How can a small helical protein grip a surface where a few hydrophobic side chains lie among amides, a histidine and charges of both signs? That is the problem posed by this site on the 16S rRNA (guanine(966)-N(2))-methyltransferase RsmD from Candidatus Pelagibacterales. Every structure and binding effect described here comes from computation, not experiment.

Target sequence: MRIISGKLKGKTISFLKSSVTRPLKDSVKENIFNIIIHSNLFNVKIKNSNILDLYSGVGSFGLECISRGAEKITFVEKDKNTGEILKKNLKNLDIKKNTTVIIDEIENFLKKDFSEKFEIIFLDPPFADESCLQKLKLIKKKKNYKKDHLIIIHRERKSFENFEDILSPLVTKQYGRSKIIFGKFLI

Starting minibinder, with 68 residues and three helices: DEEEEARSFIAIVIRELRRYQRSGDPDDRENVRFFLRFLARKIARVRDPRARRRFRRQLAAIRRAFAQ

Predicted structure:
């Protein structure tokens, strides 16, 4: 895996070689960022933004945001070994400021009493995890997002989750076996 | 800089068009269609009229190639 653009362009991201889940491919990541930057559908910018990277893995999405000038990244990953690789990636990339790595279950993090608000929230749950809608409801209830915000969800292409009652506008893109969903919380 | 943004986005759309032309994949075709919706607006924000006209000619060429 690699960083595609920004200050860290071309730098390698270390990852676990053995996985039952599909990691975010570089080509899919590139398309996500092209949609954020060029579509103008969601009125968000990566530069100077506060990012929440849920199910962060080794940090591919959040590290790309840092490279592209994001102000702050909060990574949440439940697996300790994966979280240690993420911390190693931050160290190897000389990223010391404005990052928080939380090794905890996503629900536990979302239930904590914090008032932080994010511009971009990325969710990359394992494809077998069917609780993504519940996580979104927690975020919406607590209003942990800015007025101008963007929710991005990575799912399997064949997934049948319906986000139409919680996100609008809703944009869905398909890239091979991946489905990427973009939206804003409905008010 | 709006000129650099438009130039960069045109390059991206050209790469996506060539990917679709090689693959014939409906996902690649829809990706090109999706980005074309926003390219005209991006070009319109370019302040230099000469650059803007050049980019509009490139957009017209991309649209013709995509329609084939």
């Amino acid at each position: 895996m690699r960083i595609i653009s920004g200050k860290l362009k071309g730098k390698t991201i270390s990852f676990l070689k053995s996985s039952v889940t599909r990691p975010l491919k570089d080509s899919v990541k590139e398309n996500i960022f092209n949609i954020i930057i060029h579509s103008n559908l969601f009125n968000v910018k990566i530069k100077n933004s506060n990012i929440l990277d849920l199910y962060s893995g080794v940090g591919s999405f959040g590290l790309e945001c840092i490279s592209r000038g994001a102000e702050k990244i909060t990574f949440v990953e439940k697996d300790k070994n994966t979280g240690e690789i993420l911390k190693k990636n931050l160290k190897n990339l000389d990223i010391k400021k404005n990052t928080t790595v939380i090794i905890d279950e996503i629900e536990n993090f979302l239930k904590k009493d914090f008032s932080e608000k994010f511009e971009i929230i990325f969710l990359d749950p394992p494809f077998a995890d069917e609780s993504c809608l519940q996580k979104l409801k927690l975020i919406k209830k607590k209003k942990n997002y800015k007025k101008d915000h963007l929710i991005i969800i990575h799912r399997e292409r064949k997934s049948f989750e319906n986000f139409e009652d919680i996100l609008s506008p809703l944009v869905t893109k398909q890239y091979g076996r991946s489905k990427i969903i973009f939206g804003k919380f409905l008010i | 800089d709006e000129e650099e943004e438009a130039r960069s986005f045109i390059a991206i759309v050209i790469r996506e068009l060539r990917r679709y032309q090689r693959s014939g994949d409906p996902d690649d075709r829809e990706n090109v269609r999706f980005f074309l919706r926003f390219l005209a607006r991006k070009i319109a924000r370019v302040r230099d009229p000469r650059a803007r006209r050049r980019f509009r000619r490139q957009l017209a060429a991309i649209r013709r190639a995509f329609a084939q």

Each trial edits the parent sequence, the best binder so far, and its edits are carried forward only if the variant does better.

Is E16R+N31P harmful or helpful to the complex, given that binder Glu16 in helix 1 grazes target Asn31, and binder Asn31 in helix 2 hydrogen-bonds to target Asn31 and Tyr175? Very harmful, by prediction. No reliable binding arrangement emerges, plausibly because proline removes the bonding amide and strains the helix.

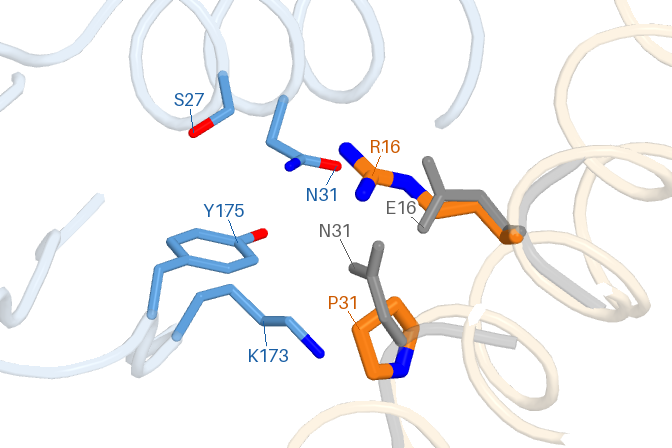
E16R+N31P overlaid on the parent pose, with old side chains gray, new ones orange, and target Ser27, Asn31, Lys173 and Tyr175 blue. Dashes in these pictures mark polar contacts in a single prediction; the text counts only contacts that most of the models share.

Binder Ile12 rests against target Asn34 and His38, binder Phe35 against target Asn34 and Ile35, and binder Phe38 against target Ser39 and Leu41; binder Ala51 in helix 3 has no lasting contact. How does I12R+F35L+F38N+A51L affect affinity? Predicted affinity decreases. The binder's placement becomes uncertain, perhaps because polar groups replace packing side chains.

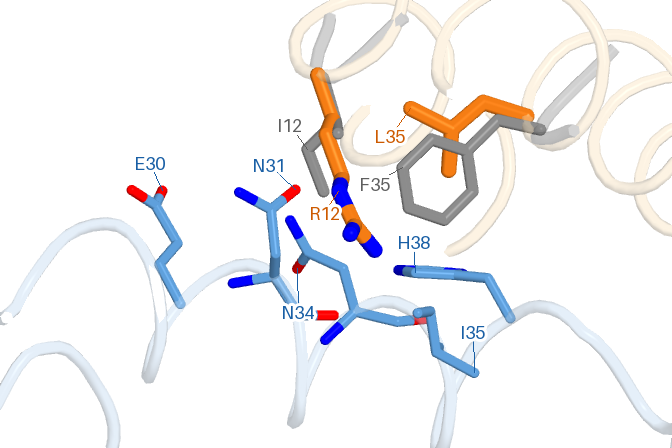
F35L+I12R overlaid on the parent pose, near target Asn34, Ile35 and His38.

What is the expected outcome of E30T+K42Q in helix 2, where binder Glu30 brushes target Lys173 and binder Lys42 skims target Ile37, His38 and Asn40? Probably greatly diminished binding. No dependable complex is found. Lost charges may matter, but such light contacts do not explain the drop.

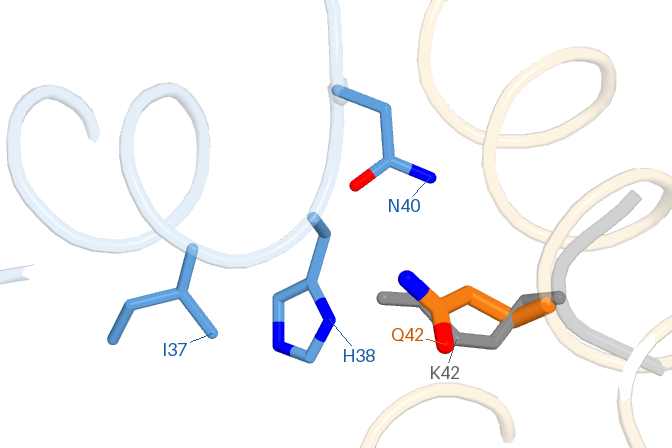
K42Q overlaid on the parent pose, near target Ile37, His38 and Asn40.

Assuming I12V+K42Q were built, shortening the binder side chain on target Asn34 and His38 and repeating the lysine edit, would it beat the parent sequence? Probably not; it is predicted to fall short. Its docking is unresolved, and neither edit can be blamed alone.

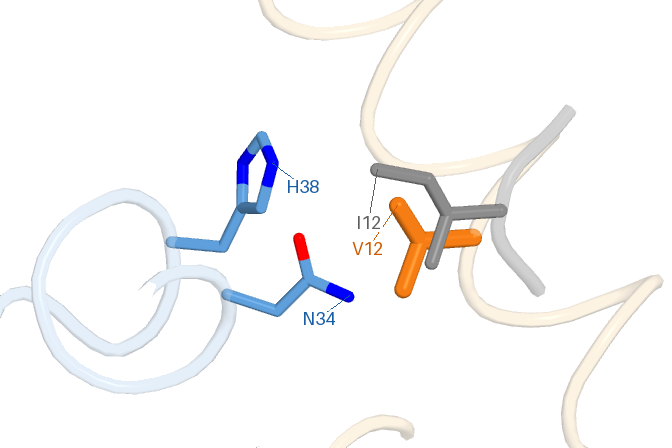
I12V beside target Asn34 and His38.

Binder Glu16 and Arg41 lightly touch target Asn31 and Ser39, respectively, while binder Phe35 covers target Asn34 and Ile35. Does E16P+F35N+R41Y help or harm the complex? It does severe harm in the model. No convincing fit remains; proline may distort helix 1, and asparagine offers less packing surface than phenylalanine.

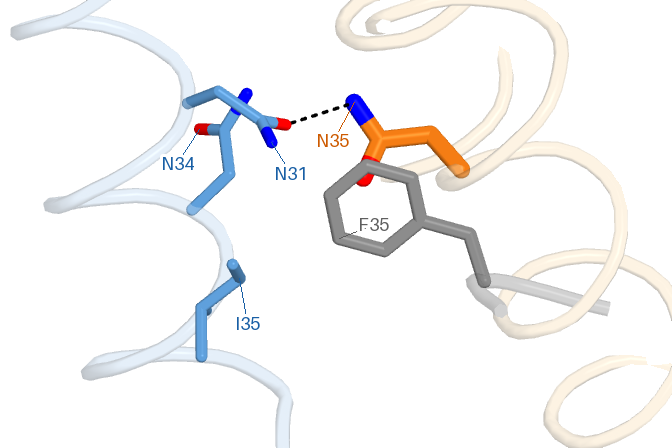
F35N beside target Asn31, Asn34 and Ile35.

What does F9S+R15Y in helix 1 do to affinity, when binder Phe9 leans on target His38 and binder Arg15 just reaches target Glu30? Computed affinity falls sharply. The binder cannot be placed reliably, possibly for lack of a ring against the histidine and a positive charge near the glutamate.

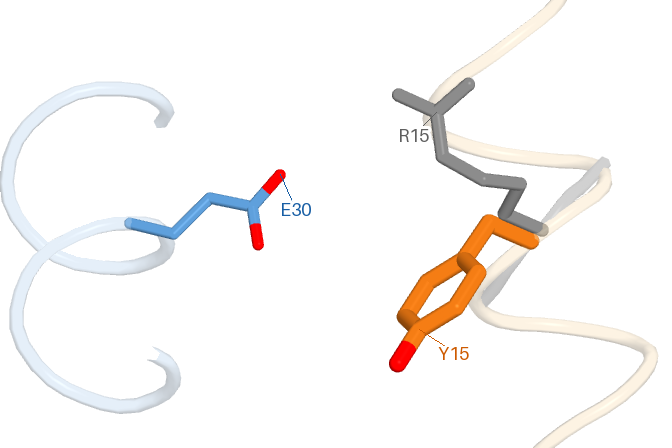
R15Y overlaid on the parent pose, near target Glu30.

Binder Glu5 grazes target His38, while binder Phe35 and Phe38 span target Asn34, Ile35, Ser39 and Leu41. What outcome is expected from E5R+F35M+F38M? Probably much weaker binding. With the geometry uncertain, one inference is that flexible methionines, although hydrophobic, substitute poorly for flat rings.

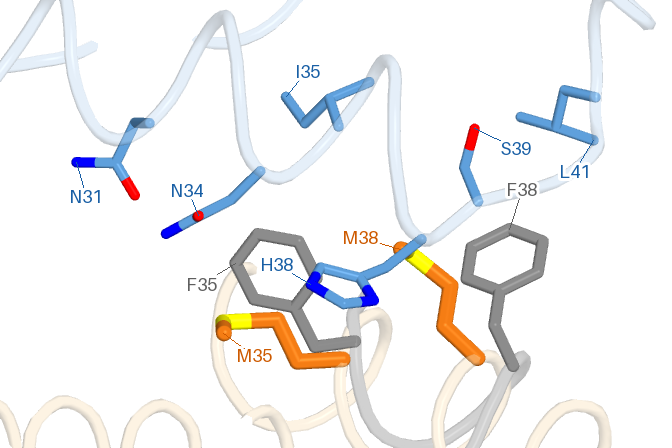
F35M+F38M overlaid on the parent pose, near target Asn34, Ile35, Ser39 and Leu41.

Would E30D+F35Y outperform the parent sequence, in which binder Glu30 brushes target Lys173 and binder Phe35 lies on target Asn34 and Ile35? Most likely, yes; predicted binding improves, and both edits are kept. Binder Tyr35 still meets target Asn34 and adds a hydrogen bond to target Asn31. Binder Asp30 remains marginal, while binder Lys42 settles against target His38. A ring bearing a hydroxyl seems suited to these amides, though its effect is not isolated.

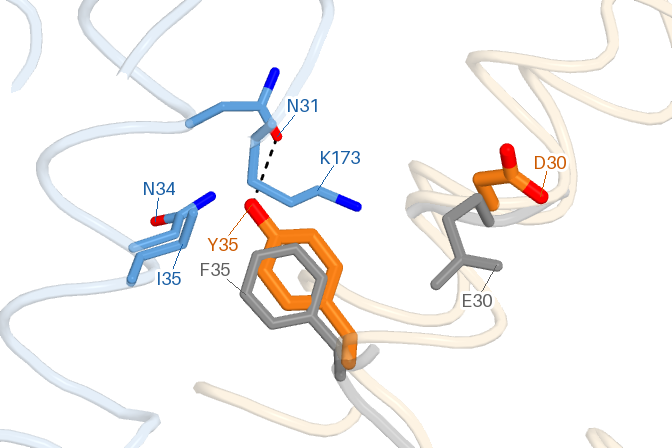
E30D+F35Y beside target Asn31, Asn34, Ile35 and Lys173.

Is F34R+R45T in helix 2 helpful or harmful, given that binder Phe34 presses on target Ile35, Val171 and Lys173, and binder Arg45 skims target Asn40? Strongly harmful, the model predicts. No trustworthy arrangement appears, perhaps because arginine brings positive charge to a hydrophobic patch beside a lysine.

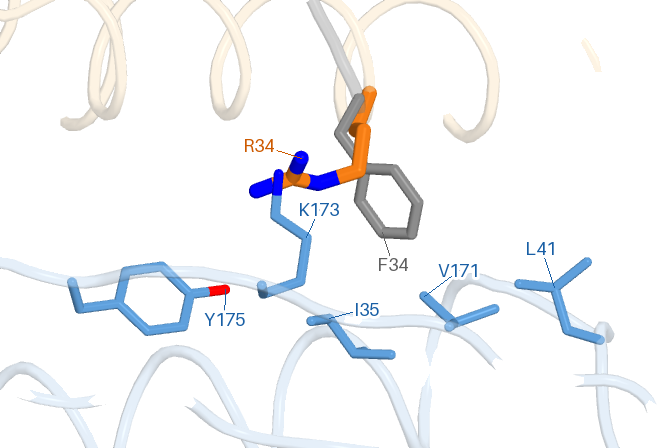
F34R overlaid on the parent pose, near target Ile35, Val171 and Lys173.

In helix 1, binder Glu16 grazes target Asn31 and binder Gln21 has no regular partner. How does affinity respond to E16M+Q21R? Modelled affinity decreases. Binder Met16 only brushes target Asn31 and Asn34, and binder Arg21 stays unengaged. Binder Ile12 gains packing with target His38, and binder Tyr35 hydrogen-bonds to the backbone of target Asn31, so the contacts leave the decline unexplained.

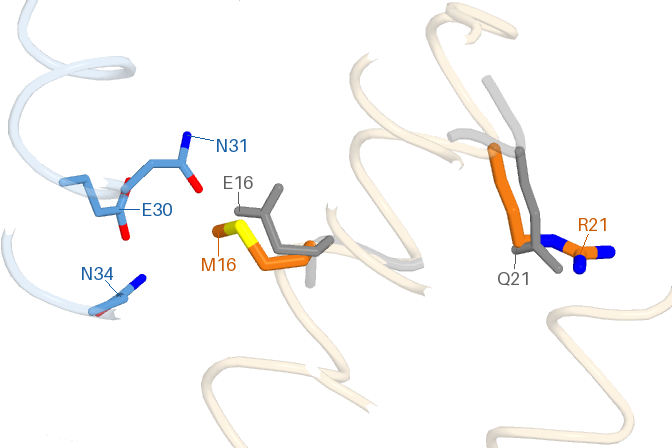
E16M+Q21R with target Glu30, Asn31 and Asn34.

Binder Glu5 and Glu16 sit loosely by target His38 and Asn31, while binder Tyr35 engages target Asn31 and Asn34. What is the likely result of E5Q+E16K+Y35K? Binding is predicted to be far weaker. No clear docking survives; the lost ring and the added positive charge could both contribute.

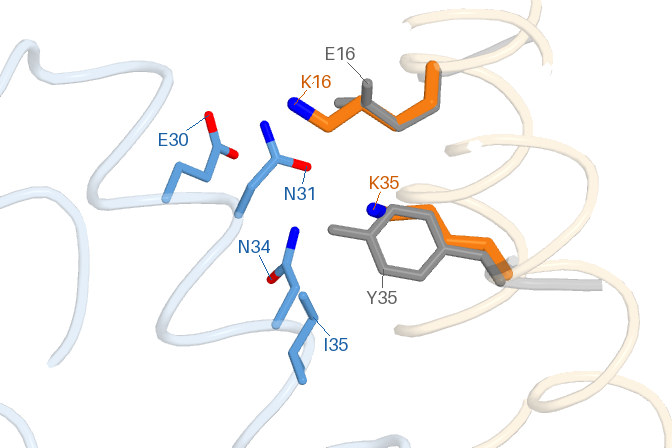
E16K+Y35K overlaid on the parent pose, near target Glu30, Asn31, Asn34 and Ile35.

Binder Arg15 and Asp27 form salt bridges with target Glu30 and Arg157, respectively, and binder Asn31 and Tyr35 both hydrogen-bond to target Asn31. If built, would R15Y+D27N+N31I+Y35F beat the parent sequence? Probably not; it is expected to fall far short. Its placement is unreliable, plausibly because the charges and polar groups behind those bonds vanish together.

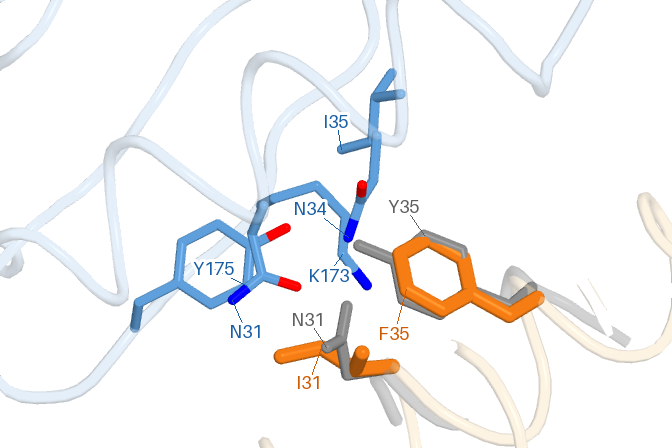
N31I+Y35F overlaid on the parent pose, near target Asn31, Asn34 and Tyr175.

Does I12R+F38N harm or help, with binder Ile12 resting on target Asn34 and binder Phe38 on target Ser39 and Leu41? The predicted harm is large. As in the earlier trial containing this pair, no credible complex emerges, suggesting that at least one position needs nonpolar bulk.

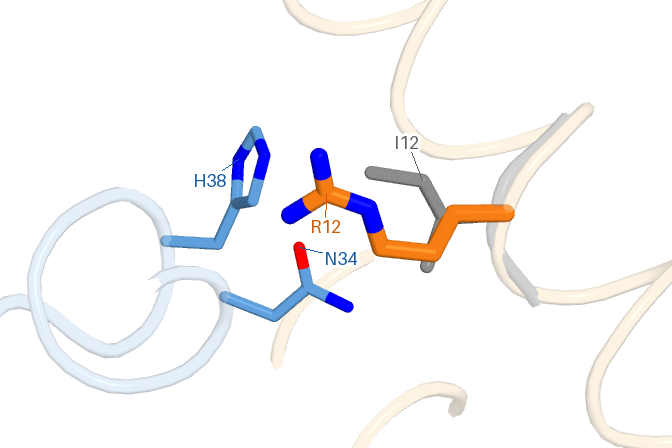
I12R overlaid on the parent pose, near target Asn34 and His38.

Binder Phe34 contacts target Ile35, Val171 and Lys173, whereas the binder's terminal Asp1 and its Arg41 currently lack steady partners. What is the effect of D1S+F34L+R41A on affinity? Predicted affinity increases greatly, and all three edits enter the parent sequence. Binder Leu34 retains target Ile35 and Lys173, binder Ala41 nestles against target Asn40, and binder Ser1 stays free.

Elsewhere, binder Tyr35 gains a hydrogen bond to target Asn34, and binder Asp27 and Asn31 gain packing with target Gln174 and Tyr175, respectively. Binder Asp27 loses its backbone bond to target Gly176, and binder Phe38 leaves target Leu41. Smaller side chains may let helix 2 sit more snugly.

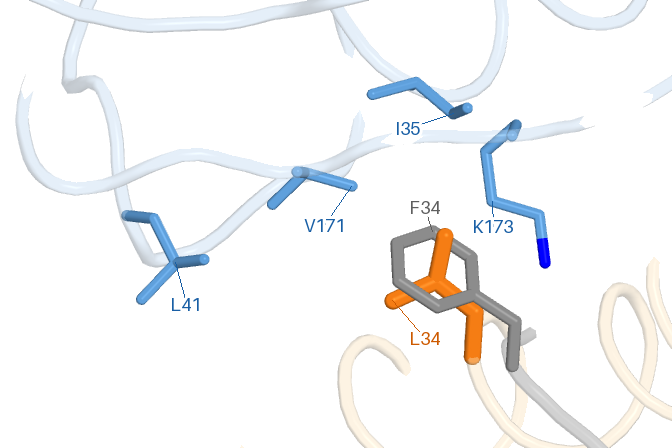
F34L beside target Ile35, Leu41, Val171 and Lys173.

Binder Phe9 lies on target His38, binder Ile12 now skims target Asn34 and His38, binder Arg15 pairs with target Glu30, and binder Phe38 covers target Ile35, His38 and Ser39. What should be expected of F9M+I12G+R15Q+F38L? Probably a steep loss of binding. The model finds no secure fit, perhaps because the packing around the histidine thins, the salt bridge goes and glycine loosens helix 1.

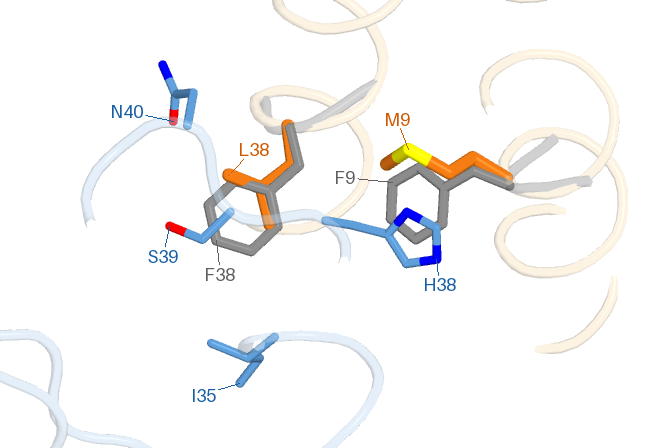
F9M+F38L overlaid on the parent pose, near target Ile35, His38, Ser39 and Asn40.

Binder Arg15 pairs with target Glu30, binder Asn31 hydrogen-bonds to target Asn31 and Tyr175, and binder Arg33 and Phe66, in helices 2 and 3, make no consistent contact. Would R15K+N31T+R33A+F66L bind better than the parent sequence? Most likely, yes, by prediction, and the edits are kept. Binder Lys15 preserves the salt bridge, and binder Arg19 forms another with the same glutamate. Binder Thr31 hydrogen-bonds to target Lys173 instead, while binder Ile12 and Asp27 regain target His38 and Gly176, respectively. The rearranged polar network may explain the gain.

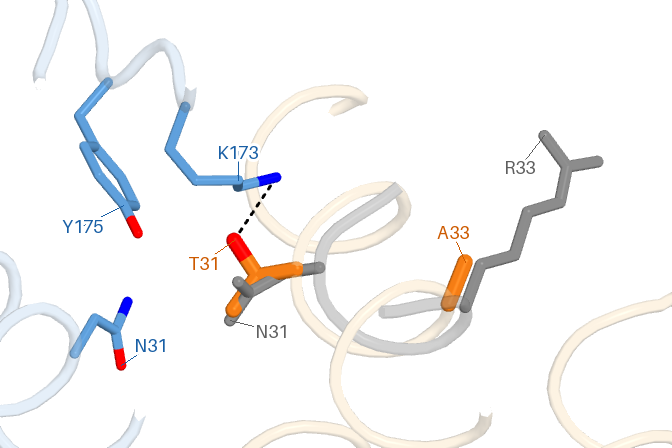
N31T+R33A with target Asn31, Lys173 and Tyr175.

The best design overall carries D1S+R15K+E30D+N31T+R33A+F34L+F35Y+R41A+F66L and is predicted to bind far better than the start.

Final sequence: SEEEEARSFIAIVIKELRRYQRSGDPDDRDTVALYLRFLAAKIARVRDPRARRRFRRQLAAIRRALAQ

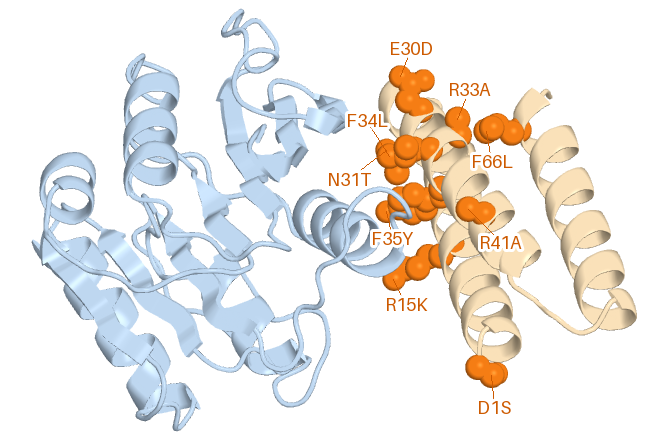
The whole final complex, with the target pale blue, the binder pale orange and side chains that differ from the start as orange spheres.

Against this target, the predictions favor packing from helices 1 and 2 supported by polar bonds, although the edits come in groups and each position's preference is an inference. Binder Phe9, Ile12 and Phe38 supply aromatic or branched nonpolar surface around target His38, to which binder Lys42 also hydrogen-bonds. Binder position 34 suits leucine against target Ile35 and Lys173, position 35 a tyrosine bonding to target Asn31 and Asn34, position 31 a small polar side chain, and position 41 a compact alanine beside target Asn40. Positive charges at binder positions 15 and 19 match target Glu30, and binder Asp27 matches target Arg157.

The predictions disfavor variants that put proline or glycine into the contacting helices, remove the rings at binder positions 9, 35 or 38, place positive charge at 12, 34 or 35, replace binder Glu16, or neutralize the salt bridges.